# Editing a minibinder against cowpea phosphoribosylglycinamide formyltransferase

The surface this binder covers is made of helices bordered by glycine-rich loops. The helices present small nonpolar patches among charged and polar side chains, while the loops expose backbone groups for hydrogen bonding. It belongs to the chloroplastic phosphoribosylglycinamide formyltransferase of cowpea, Vigna unguiculata.

Target sequence: CSKSSSSTAEPEEDHEVRAQVTVRRKKLAVFVSGGGSNFRSIHEASKKGSLHGDVTVLVTNKSECGGAQYARNNGIPVILFPKAKDEPKGLSPCDLVDTLRKFEVDFVLLAGYLKLIPVELIRAFERSIFNIHPSLLPAFGGKGYYGMKVHKAVIASGARFSGPTIHFVDEHYDTGRILAQRVVPVLANDTAEELAARVLNEEHQLYVEVVEALCEERIVWRKDGVPLIQSRENPNEFL

The 66-residue binder meets this surface with an N-terminal loop and two helices.

Starting binder sequence: GTGAFSDYLDDDMTDAEQRRVLQAMAAYFQREIARLAAAPDRDSPENLRRRAQIRRNLEWILEDLA

All structures and binding outcomes here come from computational prediction, not measurement. Each step edits the running best and is compared with it.

## Step 1: Met25 to Lys

Changing Met25 to Lys in the binder's first helix leaves the prediction about level. Methionine rests against target Glu193 and Ala197, whereas lysine keeps only Ala197 as the pose shifts. Its long aliphatic stem may partly stand in for methionine. Met25 stays.

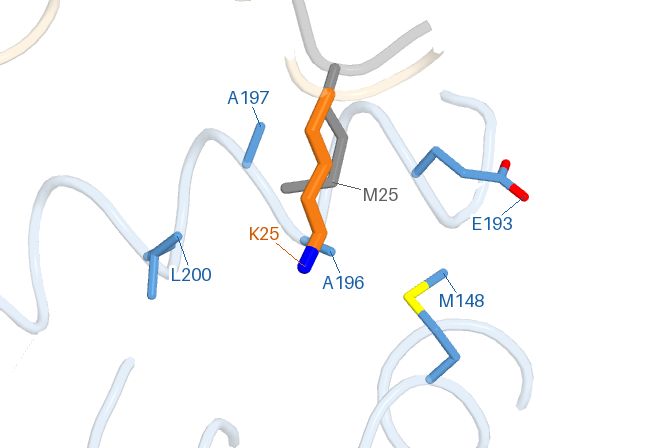
Met25 to Lys, with the old side chain gray, the new one orange and target residues, including Glu193 and Ala197, blue. Each close-up shows one of several predicted models, with close polar atoms joined by dashes; a bond that most other predictions lack is treated as absent in the text.

## Step 2: Arg31 to Tyr

Arg31 to Tyr, in the same helix, comes out behind in the prediction. Arginine forms a salt bridge with target Glu194, while tyrosine finds no lasting partner. Losing the charge pair is the likely cost, and Arg31 is retained.

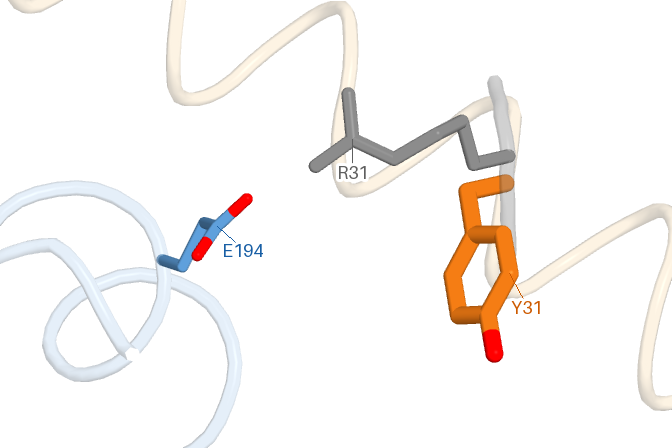
Arg31 to Tyr beside target Glu194.

## Step 3: Asp10 to Met

In the binder's loop, Asp10 to Met makes little predicted difference. Aspartate lies against target Met148, hydrogen bonds to its backbone and pairs with target Lys149. Methionine gives all this up, but the binder shifts and its Thr2 reaches target Ser37 and Leu200, which may compensate. The starting design remains the running best.

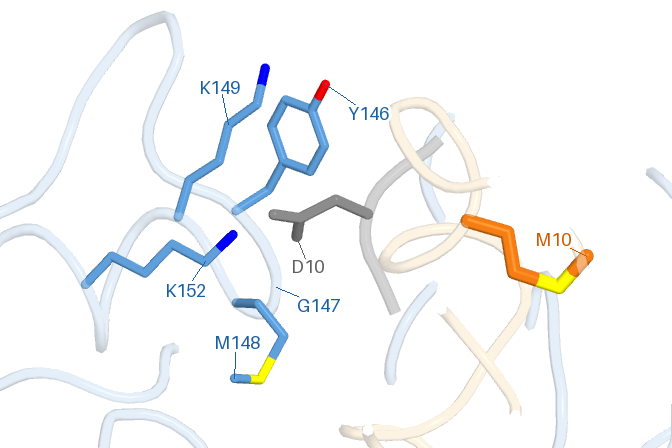
Asp10 to Met near target Met148 and Lys149.

## Step 4: Tyr8 to Asn

The loop edit Tyr8 to Asn brings a predicted gain. Tyrosine hydrogen bonds to target Asn38 and Glu203 and leans on Leu200; asparagine only grazes target Gly147 and Met148. These sparse contacts do not explain the gain, which may come from rearrangement: binder Phe5 now meets target Leu114 and Tyr146, and binder Ser6 bonds to target Asn38. Asn8 enters the running best.

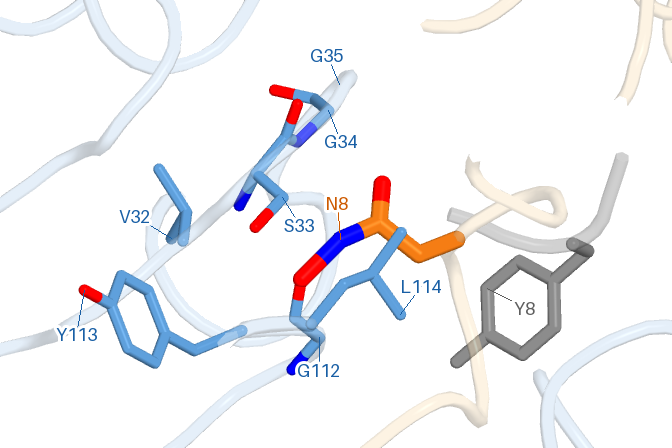
Tyr8 to Asn, with target Gly34, Gly35 and Leu114.

## Step 5: Asn8 to Gln

Lengthening the side chain, Asn8 to Gln, gives neither a predicted gain nor a loss. Glutamine exchanges asparagine's glancing contacts for one with target Leu200. Binder Ala4 regains target Ser37 and Arg40, while the contacts just gained by binder Phe5 and Ser6 disappear, suggesting that the loop has comparably favorable arrangements. Asn8 stays.

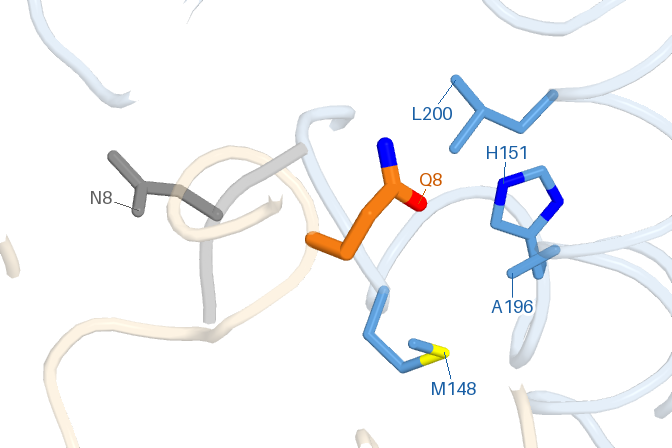
Asn8 to Gln near target Met148 and Leu200, with the old binder laid onto the new pose.

## Step 6: Ser6 to Lys

A predicted loss follows from Ser6 to Lys. Serine's hydrogen bond to target Asn38 is gone, and lysine merely brushes target Gly34 and Gly35. Binder Phe5 also leaves target Leu114 and Tyr146. A long, charged side chain may be hard to accommodate beside this glycine-rich loop, and the edit is dropped.

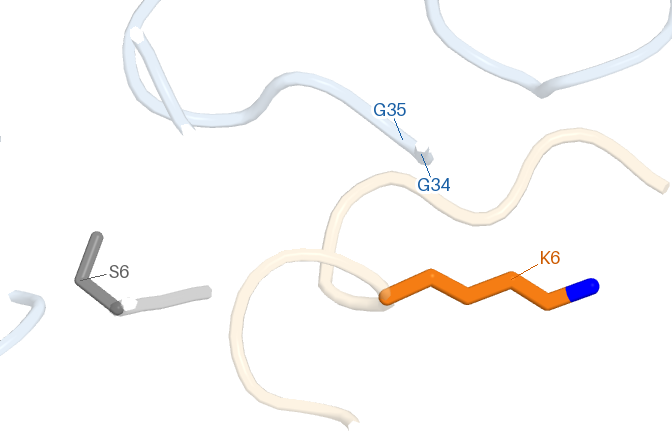
Ser6 to Lys beside target Gly34 and Gly35, with the old binder overlaid on the new pose.

## Step 7: Ser6 to Ala

Ser6 to Ala runs about even in the prediction. Alanine also forfeits the bond to target Asn38, but it settles against target Gly34 while the binder's loop forms backbone bonds to target Gly35, Ser37 and Gly66. Taken with lysine, this suggests that small size matters more here than the hydroxyl. Ser6 remains.

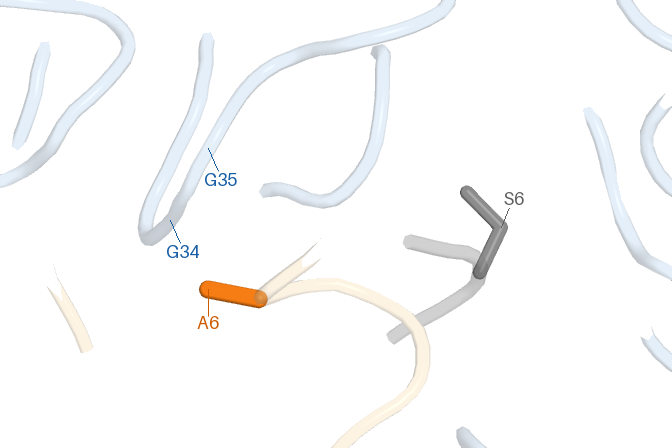
Ser6 to Ala beside target Gly34 and Gly35, with the old binder overlaid on the new pose.

## Step 8: Arg50 to Gln

Arg50 to Gln, in the binder's second helix, comes out ahead in the prediction. Arginine makes only marginal contact with target Glu202 in the running best, and glutamine is similarly tentative at target Asn201 and Gln205. The pose shifts, but the contacts offer no clear explanation. Gln50 is carried forward with Asn8.

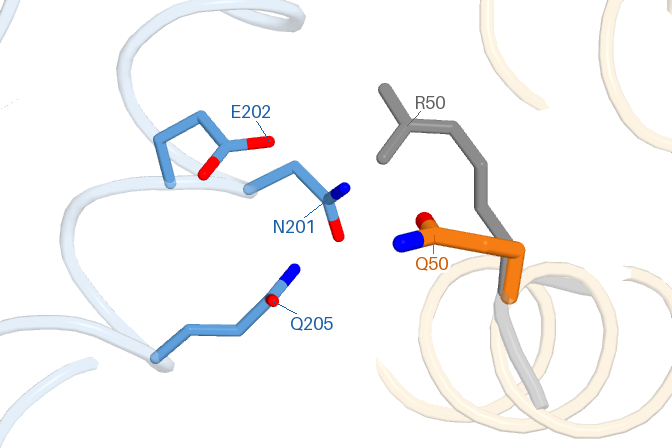
Arg50 to Gln near target Asn201, Glu202 and Gln205.

## Step 9: Ala4 to Leu

The prediction hardly moves with Ala4 to Leu. Alanine has no persistent contact in this pose, whereas leucine touches target Gly66 and makes a backbone hydrogen bond to target Arg40. Losses elsewhere, including the salt bridge from binder Asp12 to target Lys149, may cancel the benefit. Ala4 stays.

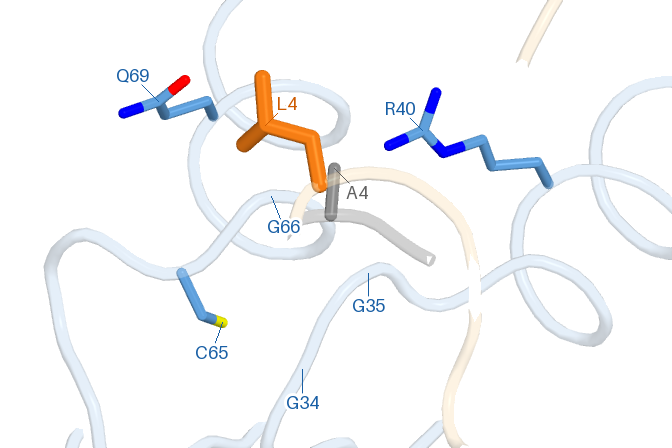
Ala4 to Leu near target Arg40 and Gly66.

## Step 10: Asn8 to Phe

Asn8 to Phe produces a predicted loss. By now asparagine makes a backbone bond with target Met148 and a hydrogen bond to target His151. Phenylalanine keeps the former and presses against target Met148, His151 and Ala196. However, the binder shifts, breaking the salt bridges from its Asp12 and Glu63 to target Lys149 and Arg40, respectively. The added packing may not repay such changes, and Asn8 is kept.

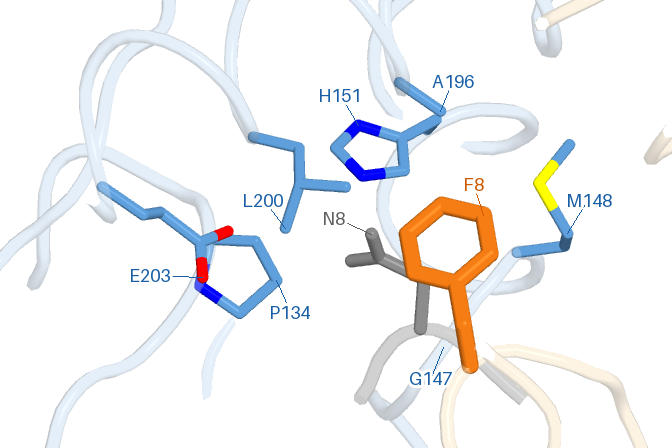
Asn8 to Phe among target Met148, His151 and Ala196.

## Step 11: Val21 to Asn

With Val21 to Asn in the first helix, the design falls behind in the prediction. Valine touches both Met148 and Glu193 of the target. Asparagine keeps only Met148, which in turn loses its contact with binder Met13. A polar amide probably suits this packing site less well than a branched hydrocarbon. Val21 is retained.

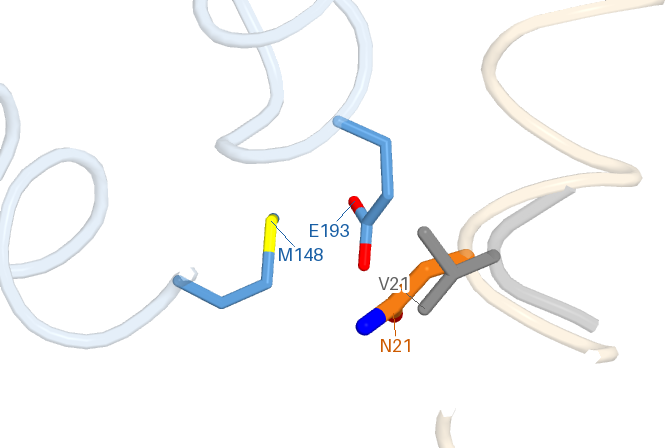
Val21 to Asn beside target Met148 and Glu193.

## Step 12: Asn8 to Tyr

Restoring the original residue, Asn8 to Tyr, yields a predicted tie. Tyrosine trades the bonds to target Met148 and His151 for contact with Leu200, and the binder's loop finds new backbone partners in target Gly34 and Gly112. Asparagine's earlier advantage is absent with Gln50 present, so the preference at position 8 appears to depend on context. The running best is unchanged.

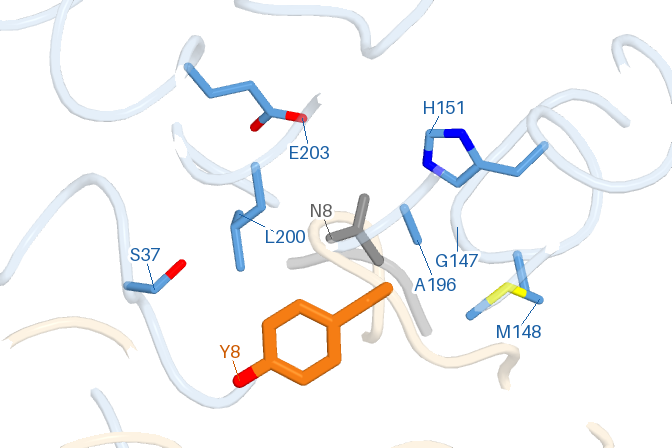
Asn8 to Tyr near target Met148, His151 and Leu200.

## Step 13: Asn8 to Phe, Glu46 to Ala and Gln53 to Ser

Together, Asn8 to Phe in the loop and Glu46 to Ala and Gln53 to Ser in the second helix give a slight predicted gain. Phenylalanine loses the hydrogen bond to target His151, keeps the backbone bond to Met148 and lies against Met148 and Leu200. Binder position 46 has no stable target contact before or after. Where glutamine only skims the target helix, Ser53 hydrogen bonds to target Asn201 and Gln205.

Since Phe8 alone is a predicted loss, the helix edits appear to offset it. Serine's bonds are a plausible reason, but its effect is not separated from that of Ala46. All three edits enter the running best.

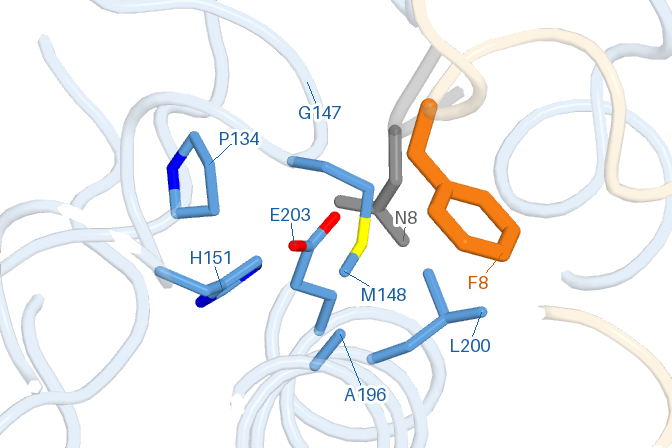
Asn8 to Phe among target Met148, His151 and Leu200.

## Step 14: Phe8 to Leu

Phe8 to Leu comes out ahead in the prediction. Leucine preserves the packing and backbone bond with target Met148, and nestles against target Gly147 and Ala196 in place of Leu200. The smaller, branched side chain may fit here better than a rigid ring, even though binder Asp10 loses its polar bonds to target Met148 and Lys149. Leu8 is carried forward.

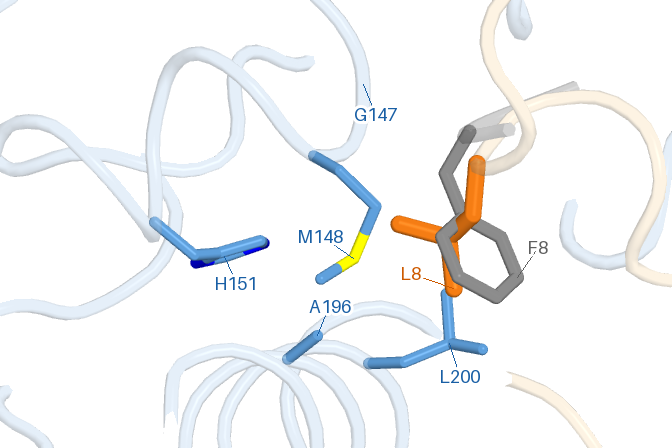
Phe8 to Leu among target Gly147, Met148 and Ala196.

## Step 15: Asn57 to Leu

In the second helix, Asn57 to Leu is about neutral in the prediction. Asparagine hydrogen bonds to target Asn201 and His204; leucine instead rests against both and reaches target Leu200. Nonpolar contact seems able to replace the polar bonds here. Asn57 stays.

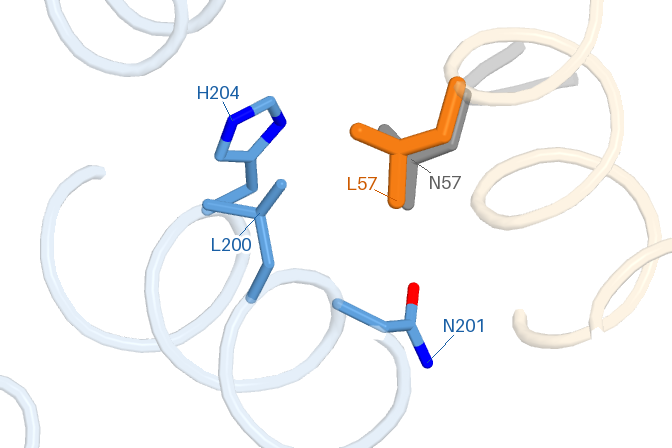
Asn57 to Leu beside target Leu200, Asn201 and His204.

## Step 16: Ala4 to Leu

On this running best, Ala4 to Leu again leaves the prediction level. Alanine now has a backbone bond with target Ser37 and touches target Arg40. Leucine contacts both but loses the bond, and binder Asp7 lets go of target Gly34 and Gly35. Added bulk seems to trade against hydrogen bonding, and the edit is not kept.

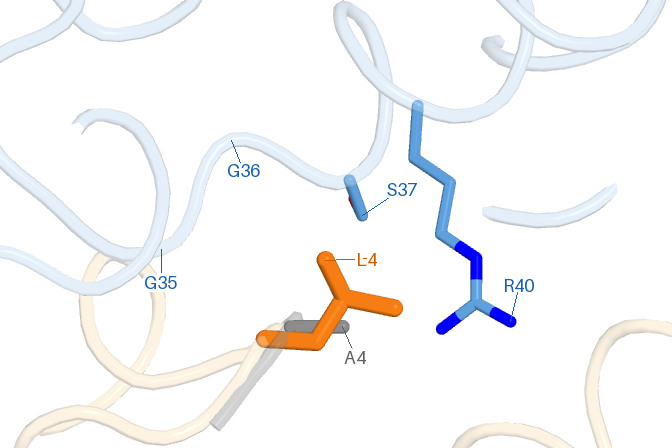
Ala4 to Leu near target Ser37 and Arg40.

## The final design: Tyr8 to Leu, Glu46 to Ala, Arg50 to Gln and Gln53 to Ser

The overall best is the design from step 14. It comes out far ahead of the start in the prediction, and its interface is modelled with confidence.

Final binder sequence: GTGAFSDLLDDDMTDAEQRRVLQAMAAYFQREIARLAAAPDRDSPANLRQRASIRRNLEWILEDLA

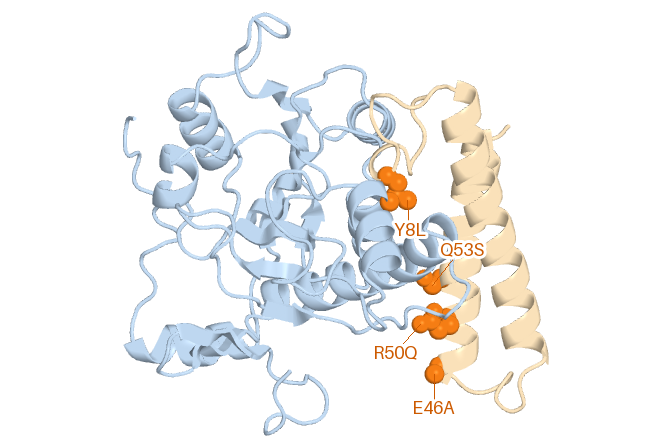
The final complex, with the target pale blue, the binder pale orange and side chains that differ from the start as orange spheres.

## What this target wants from a binder

In the binder's loop, the predictions favor a small residue at position 6, beside the target's Gly34 to Gly36 stretch, whose backbone also bonds to binder Asp7. Binder Phe5 covers target Ser37 and Leu200, and extra bulk at position 4 adds nothing. In the final context, position 8 does better with leucine than phenylalanine, fitting against target Gly147, Met148 and Ala196. The loop rearranges readily, so its preferences may not transfer between designs.

Along the first helix, the favored design places Val21, Ala24, Met25, Tyr28 and Phe29 over the target's Glu193 to Arg198 segment, with a positive charge at position 31 for target Glu194. Along the second, it offers neutral polar side chains, Gln50 and Ser53, to target Asn201 and Gln205, while position 57 accepts asparagine or leucine. Binder Arg56 pairs with target Glu44, and binder Trp60 covers target Arg40, Ser41 and His204, though neither is tested by an edit.

The predictions disfavor lysine at binder position 6, asparagine in place of the nonpolar Val21, tyrosine in place of the charged Arg31, and phenylalanine at position 8 without the accompanying helix edits.